# Shaping an antibody against D-alanine--poly(phosphoribitol) ligase subunit 2

The starting design is an antibody Fv that sits across helices and loops of D-alanine--poly(phosphoribitol) ligase subunit 2 from a Lachnospiraceae bacterium. All structures and binding effects here are computed, not measured.

Target sequence: MKKMKQVHLEDITRLLKEIQPLGNYEKDTPLYESGYVDSLTIFGRVLPELEKTYGIKVEPPELIPENFETPAAILKYLECKLS

Starting design: VH: QVQLQESGAELVRPGASVKLSCKASGYTSTSYLANWVKQRPGQGLEWIGNIYPSSGKTNYNQKFKDKATLTVDKSSNTAYIQLSSPTSEDSAVYYCTRIFLGHSYWGQGTTLTVSA VL: DIQLTQSPALMSASPGEKVTMTCSASSSVKEVYWYQQKPRSSPKPWIYLQSNLYSGVPARFSGSGSGTSYSLTISSMEAEDAATYYCQQSSRSSSTFGGGTKLELK

In silico complex, binder last:
Amino acid sequence: MKKMKQVHLEDITRLLKEIQPLGNYEKDTPLYESGYVDSLTIFGRVLPELEKTYGIKVEPPELIPENFETPAAILKYLECKLS
Amino acid sequence: QVQLQESGAELVRPGASVKLSCKASGYTSTSYLANWVKQRPGQGLEWIGNIYPSSGKTNYNQKFKDKATLTVDKSSNTAYIQLSSPTSEDSAVYYCTRIFLGHSYWGQGTTLTVSA
Amino acid sequence: DIQLTQSPALMSASPGEKVTMTCSASSSVKEVYWYQQKPRSSPKPWIYLQSNLYSGVPARFSGSGSGTSYSLTISSMEAEDAATYYCQQSSRSSSTFGGGTKLELK
């Protein structure tokens, strides 16, 4: 039986705040264009932490703005991966 | 999947302004950073500049600051490069690229020929 | 501005040989990318963020480096690997390409 991992927006914004404390993260904050995090930070810190925390693997074709552009996009992506 | 459709080859006279376009399809996101790259025949790649589609903010290679003007039309998801006062040194292939999370998508290139 | 120097400018290798080419930056950089280009073709993204292969890139390719020193390695040369390879550093406000390393099949 597969256990559903509950994901909340606040879990995602908290992670982002821990990684880059100077950012202001709301559900629709454009993470890359805002300048708070760069590609190296998203790929090297954000993605590995999501994979570890939620037991998922982010596949290369999934690295698109629809999945990672905003905290809300990440939330939706994680909900899809965990269902 | 992202597809980039660049405008067709151009032949222009010296001094005639030219504007090349690069339309993105498959995604409507403004998070894909738009870049332009120049390659003269038999030469390497030169970065011209970038434009952030959401804000319209531009950054230029100093070599191209007085030559190139980058714009974007968000409604059509199209990036543009305008070259002022073209000379034979502007004859090259111009590539547009779109970048997200270290991944880049490249257009096929637009050949610009500036006649003598 | 940051300058990237690729070495060697030209090299050749026989099938099966290990190939290593370098990209040296004039000052420390954070994001380095590699491209493969064959004649009459657009550059193809090959390696992103120092060491990550794009989808479809053969596993015999690898990238490494940090700071000012980066490299691309082919563990065992194949005929199809003959091409010109460019490195690129990128930041939010600027980017630079190296001059390229032309790799020929011996």

Numbering is sequential along each chain. Heavy-chain Phe100 and Leu101, in CDR-H3, meet a largely hydrophobic target surface, while light-chain Tyr48, Leu49 and Asn52 gather around target Phe43. Heavy-chain serines hydrogen-bond to target Glu33 and Glu69.

## Variant 1

Q: Heavy-chain Tyr52 touches target Glu33, light-chain Leu49 meets target Ser39, Leu40 and Phe43, and light-chain Arg92 hydrogen-bonds to the target backbone. Does changing tyrosine 52 to aspartate, leucine 49 to glycine and arginine 92 to leucine compromise binding?

A: Yes, predicted binding is badly compromised. No reliable pose emerges to show which substitution is responsible.

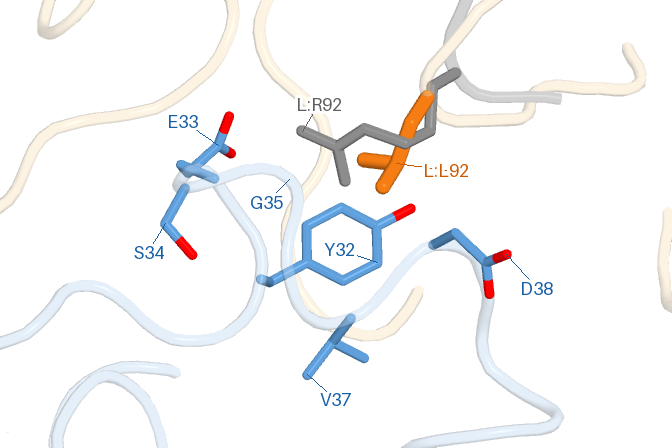
Light-chain arginine 92 to leucine near target Tyr32 and Glu33, with the old side chain gray, the new one orange and target residues blue. In every panel, a dashed line is a polar contact in that particular model; a bond that most other predictions lack is treated as absent in the text.

## Variant 2

Q: Heavy-chain Ser31 hydrogen-bonds to target Glu69, heavy-chain Leu33 grazes target Tyr32, and light-chain Glu31 lies near target Asp38. Is changing serine 31 to arginine, leucine 33 to phenylalanine and glutamate 31 to lysine a downgrade?

A: Yes, a large predicted downgrade, with an uncertain pose. The added bulk may outweigh any relief of charge repulsion.

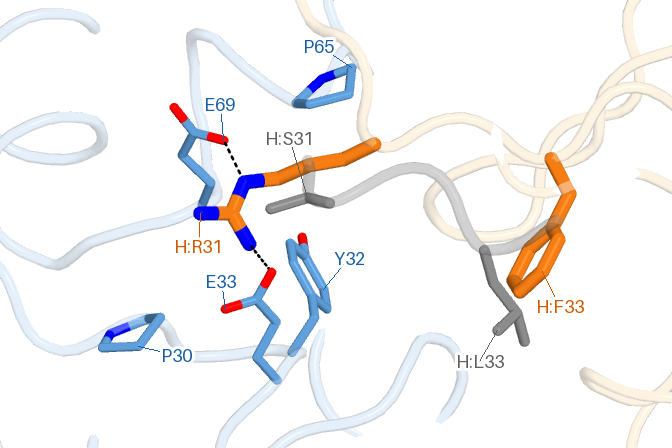
Heavy-chain serine 31 to arginine and leucine 33 to phenylalanine, near target Tyr32 and Glu69.

## Variant 3

Q: Heavy-chain Phe100 rests on target Ile64, Pro65, Phe68 and Glu69, and light-chain Tyr48 on target Phe43. Do phenylalanine 100 to leucine and tyrosine 48 to glutamate make a weaker binder?

A: Yes, a far weaker one is predicted. The pose is unresolved, but removing two rings plausibly costs hydrophobic packing.

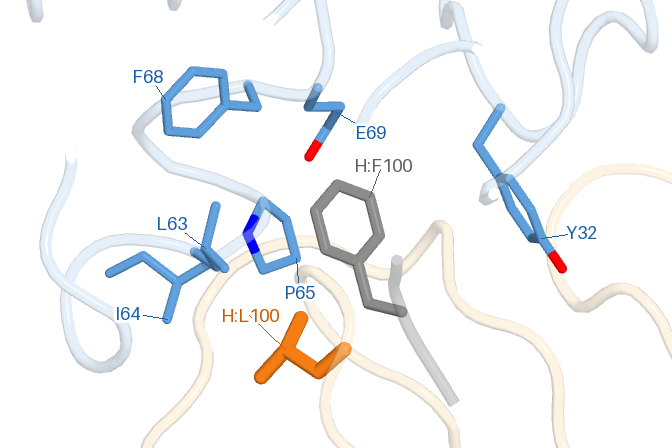
Heavy-chain phenylalanine 100 to leucine, overlaid on the earlier pose beside target Pro65 and Phe68.

## Variant 4

Q: Heavy-chain Tyr32 and Phe100 both touch target Pro65, and heavy-chain Leu101 touches target Ile42. How do tyrosine 32 to methionine, phenylalanine 100 to aspartate and leucine 101 to valine look?

A: Very poor: computed binding deteriorates sharply, with no dependable pose. Burying aspartate's charge may be one cost.

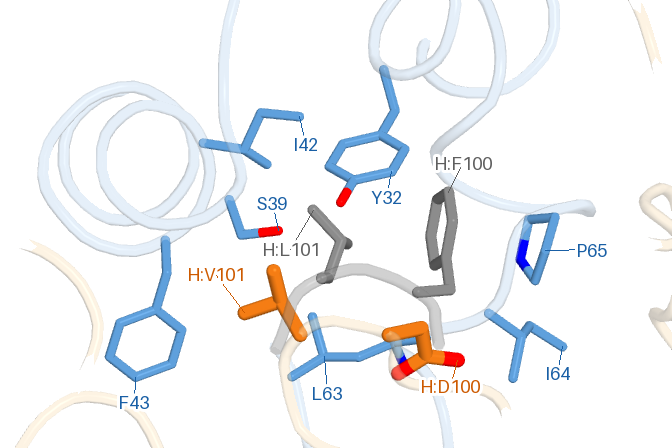
Heavy-chain phenylalanine 100 to aspartate and leucine 101 to valine, overlaid on the earlier pose near target Ile42 and Pro65.

## Variant 5

Q: Heavy-chain Ser31 and Ser54 hydrogen-bond to target Glu69 and Glu33 respectively, and light-chain Arg92 to the backbone of target Tyr32 and Glu33. Is binding lost with serine 31 to histidine, serine 54 to asparagine and arginine 92 to glutamate?

A: Predicted binding declines. His31 keeps its hydrogen bond, but Asn54 and Glu92 only brush the target, so their missing bonds may contribute.

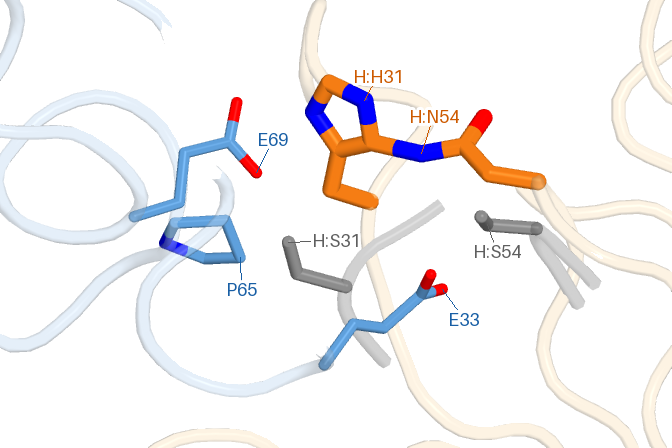
Heavy-chain serine 31 to histidine and serine 54 to asparagine, near target Glu33 and Glu69.

## Variant 6

Q: Heavy-chain Ser54 bonds to target Glu33, and light-chain Tyr48 leans on target Phe43. Do serine 54 to arginine and tyrosine 48 to asparagine compromise binding?

A: Yes, modelled binding suffers. Without a trustworthy pose, the cause stays open.

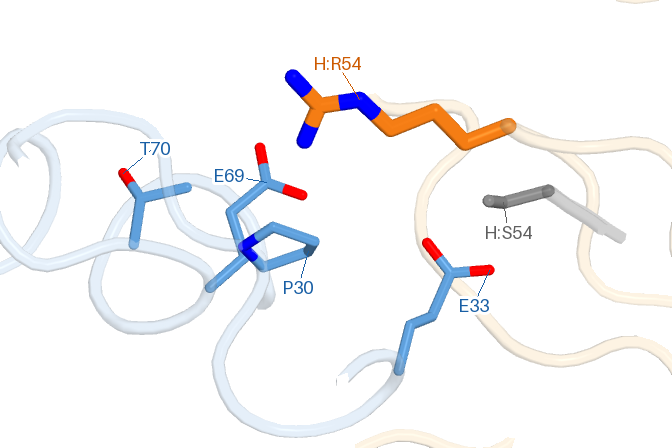
Heavy-chain serine 54 to arginine, near target Glu33 and Glu69.

## Variant 7

Q: Heavy-chain Leu101 touches target Ile42. Is leucine 101 to phenylalanine a downgrade from the starting design?

A: No, it is a large predicted upgrade and becomes the best design so far. The ring reaches target Leu31, Tyr32, Val37, Asp38, Ile42 and Leu63, and heavy-chain Phe100 gains contact with target Tyr32. Phenylalanine probably fills a hydrophobic pocket that leucine leaves partly empty.

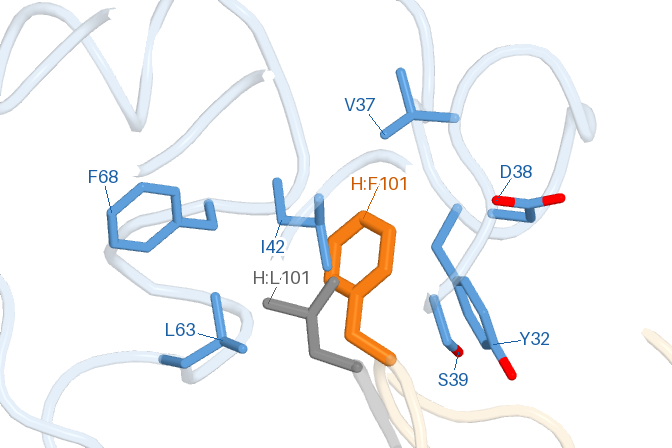
Heavy-chain leucine 101 to phenylalanine, among target Tyr32, Val37, Ile42 and Leu63.

## Variant 8

Q: Heavy-chain Tyr27 touches target Glu66, while heavy-chain Phe100 now spans target Tyr32, Leu63, Ile64, Pro65, Phe68 and Glu69. Do tyrosine 27 to arginine and phenylalanine 100 to methionine weaken the binder?

A: Yes, it is predicted to be much weaker. Arg27 makes no lasting contact, and Met100 retains only target Pro65. A flexible chain seems a poor replacement for the broad ring.

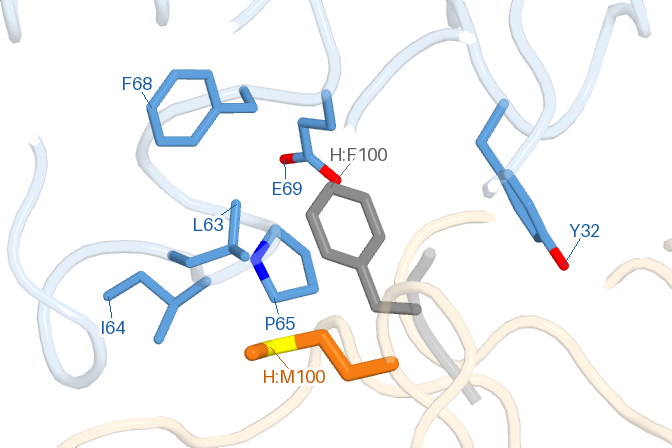
Heavy-chain phenylalanine 100 to methionine, near target Pro65 and Phe68.

## Variant 9

Q: Heavy-chain Thr28 has no stable target contact, and heavy-chain Tyr32 rests on target Pro65. How do threonine 28 to tyrosine and tyrosine 32 to histidine look?

A: Very poor: predicted binding falls steeply. His32 still meets the proline and Tyr28 remains unengaged, so the contacts do not explain the loss.

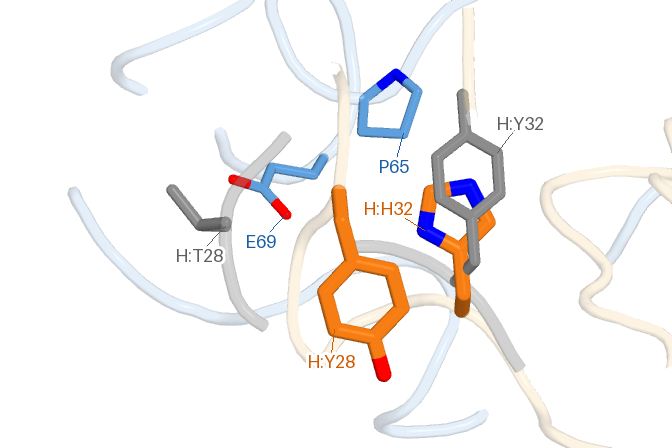
Heavy-chain tyrosine 32 to histidine and threonine 28 to tyrosine, with target Pro65 and Glu69.

## Variant 10

Q: Heavy-chain Tyr52 lies against target Glu33. Is binding lost with tyrosine 52 to arginine?

A: Computed binding declines. Arg52 hydrogen-bonds to the backbone of target Glu33, but light-chain Arg92 loses its bond there. The two arginines may compete for one site.

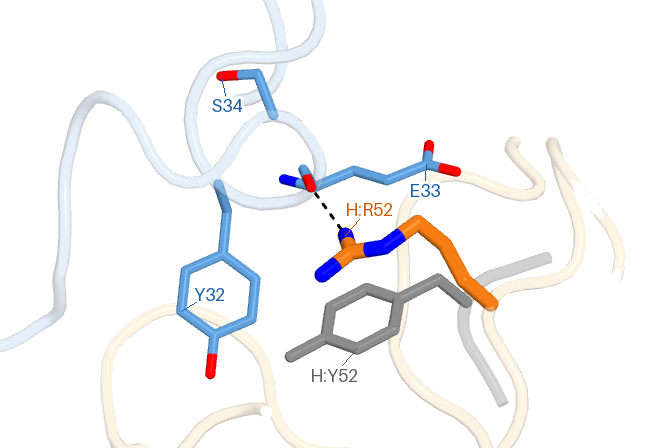
Heavy-chain tyrosine 52 to arginine, beside target Glu33.

## Variant 11

Q: Heavy-chain Leu33 grazes target Tyr32, and the backbone of heavy-chain Gly102 hydrogen-bonds to target Ser39. Do leucine 33 to threonine and glycine 102 to isoleucine compromise binding?

A: No, they strengthen predicted binding, and both are carried forward. Ile102 packs against target Leu63, while the backbone of heavy-chain Phe101 takes over the bond to target Ser39. Thr33 remains marginal, so the added hydrophobic contact is a plausible contributor.

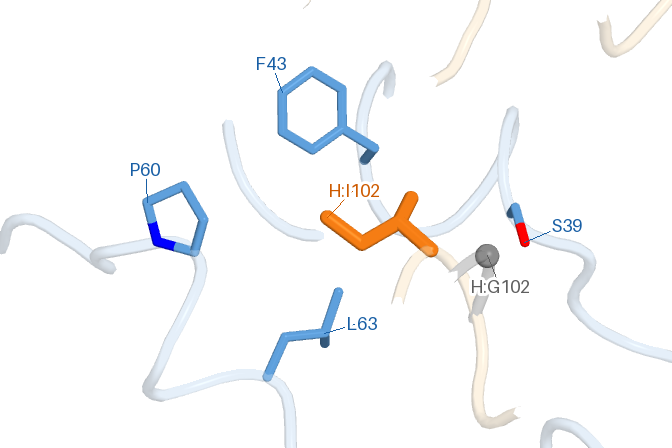
Heavy-chain glycine 102 to isoleucine, near target Ser39 and Leu63.

## Variant 12

Q: Heavy-chain Ile102 touches target Leu63, and light-chain Leu49 meets target Ser39, Leu40 and Phe43. Are isoleucine 102 to serine and leucine 49 to isoleucine a downgrade from the best design so far?

A: Yes, a large predicted downgrade. Ile49 keeps the same partners. Ser102 leaves target Leu63 and bonds to target Ser39, while heavy-chain Phe101 and His103 lose hydrogen bonds. The new polar contacts apparently fail to repay these losses.

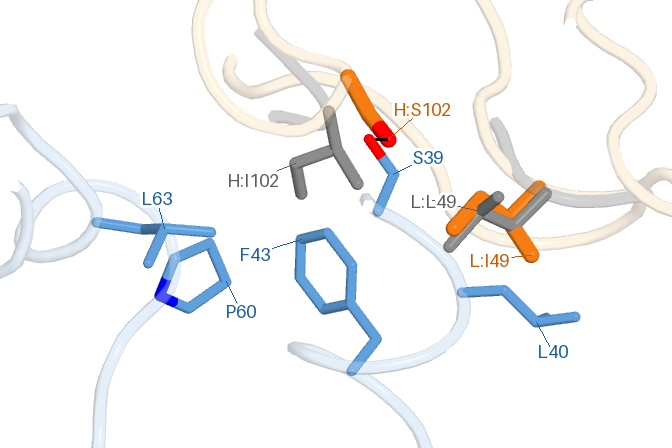
Light-chain leucine 49 to isoleucine and heavy-chain isoleucine 102 to serine, near target Ser39, Phe43 and Leu63.

## Variant 13

Q: Heavy-chain Thr33 brushes target Tyr32, and heavy-chain Ser54 contacts target Glu33. Do threonine 33 to valine and serine 54 to tryptophan make a weaker binder?

A: Yes, weaker in the prediction. Val33 settles against target Tyr32 and Trp54 reaches target Pro30, but heavy-chain Ile102 loses target Leu63. Extra bulk may shift the fit elsewhere.

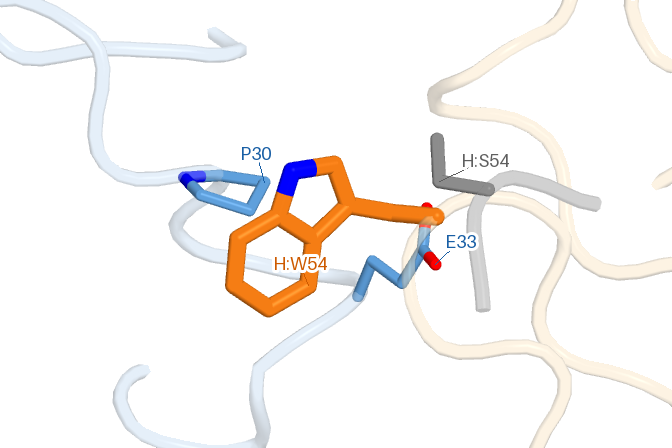
Heavy-chain serine 54 to tryptophan, beside target Pro30 and Glu33.

## Variant 14

Q: Heavy-chain Tyr27 now lacks a steady partner, heavy-chain Phe100 covers the patch around target Phe68, and light-chain Glu31 touches target Leu40 near Asp38. How do tyrosine 27 to arginine, phenylalanine 100 to tyrosine and glutamate 31 to asparagine look?

A: Very poor: modelled binding drops sharply. Arg27 meets target Glu66, and Asn31 keeps target Leu40. Tyr100 bonds to the backbone of target Glu69 but loses Leu63 and Phe68, suggesting that its hydroxyl displaces the ring.

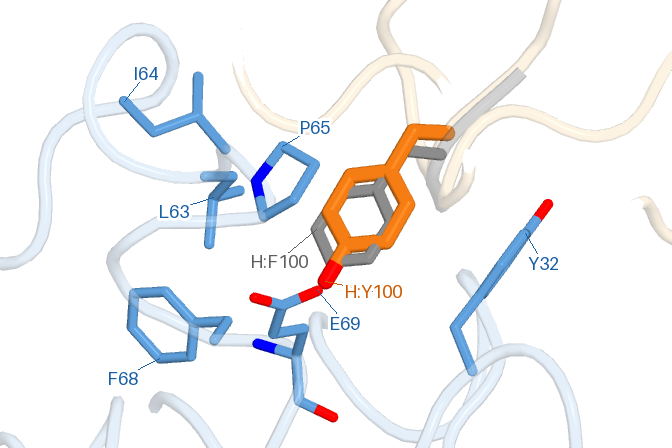
Heavy-chain phenylalanine 100 to tyrosine, near target Leu63, Phe68 and Glu69.

## Variant 15

Q: Heavy-chain Ile102 rests on target Leu63. Is binding lost with isoleucine 102 to asparagine?

A: Predicted binding declines. Asn102 touches target Phe43 instead, and heavy-chain Phe101 loses its backbone bond to target Ser39. This lone substitution suggests that a nonpolar side chain seats the loop better.

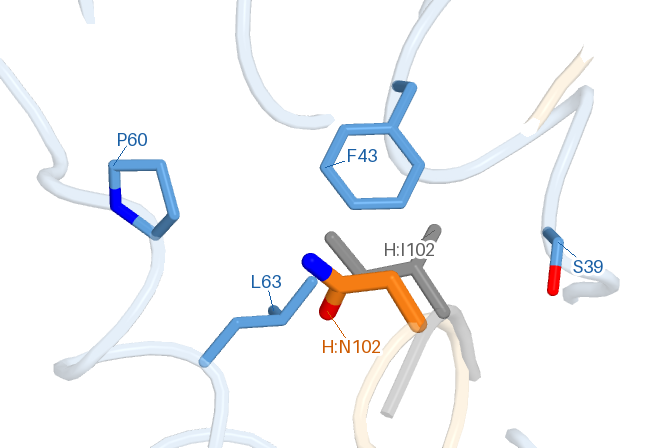
Heavy-chain isoleucine 102 to asparagine, near target Phe43 and Leu63.

## Variant 16

Q: Heavy-chain His103 bonds to the backbone of target Pro60 and Leu63, heavy-chain Ser104 has no regular partner, and light-chain Arg92 bonds to the backbone of target Tyr32 and Glu33. Do histidine 103 to isoleucine, serine 104 to glutamine and arginine 92 to leucine compromise binding?

A: No, they strengthen predicted binding, and all are kept. Ile103 rests on target Leu63, Leu92 lies against target Tyr32 and Gly35, and Gln104 stays unengaged. Light-chain Glu31 gains a bond to the backbone of target Ser39. Nonpolar packing may outweigh the surrendered hydrogen bonds, though no single substitution can be credited.

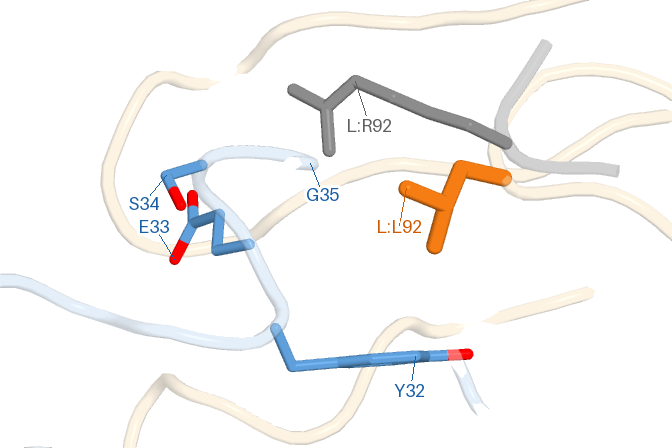
Light-chain arginine 92 to leucine, beside target Tyr32 and Gly35.

## What this target wants

Variant 16 is the best design overall, with a confidently modelled interface and far better predicted binding than the start. It carries heavy-chain Thr33, Phe101, Ile102, Ile103 and Gln104, plus light-chain Leu92.

Final design: VH: QVQLQESGAELVRPGASVKLSCKASGYTSTSYTANWVKQRPGQGLEWIGNIYPSSGKTNYNQKFKDKATLTVDKSSNTAYIQLSSPTSEDSAVYYCTRIFFIIQYWGQGTTLTVSA VL: DIQLTQSPALMSASPGEKVTMTCSASSSVKEVYWYQQKPRSSPKPWIYLQSNLYSGVPARFSGSGSGTSYSLTISSMEAEDAATYYCQQSSLSSSTFGGGTKLELK

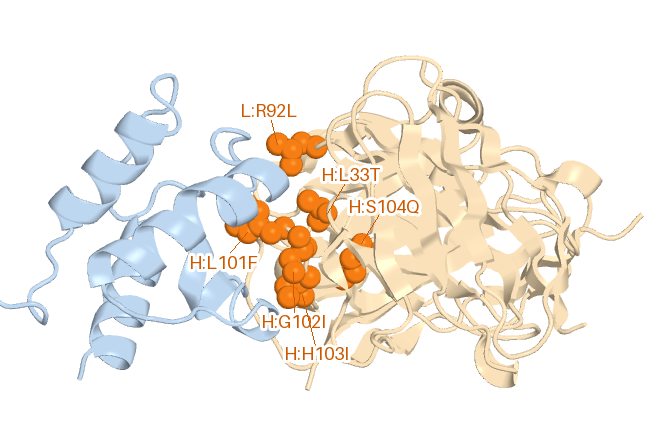
The final complex, with the target pale blue, the binder pale orange and the substituted side chains as orange spheres.

The predictions favor a hydrophobic CDR-H3. Heavy-chain Phe100 covers target Ile64, Pro65 and Phe68, and heavy-chain Phe101 fits among target Tyr32, Val37, Ile42 and Leu63. Isoleucine is preferred to asparagine at heavy-chain 102, while heavy-chain Ile103 and light-chain Leu92 are supported only in combination.

Around this core, they favor keeping small hydrogen-bonding serines at heavy-chain 29 and 31 for target Glu69, tyrosines at heavy-chain 32 and 52 for target Pro65 and Glu33, and light-chain Tyr48 and Leu49 against target Phe43.

They disfavor polar side chains at heavy-chain 102 and arginine at heavy-chain 52, despite the nearby target glutamate. Every variant replacing heavy-chain Phe100 or Ser54 also fares worse, though always alongside other substitutions.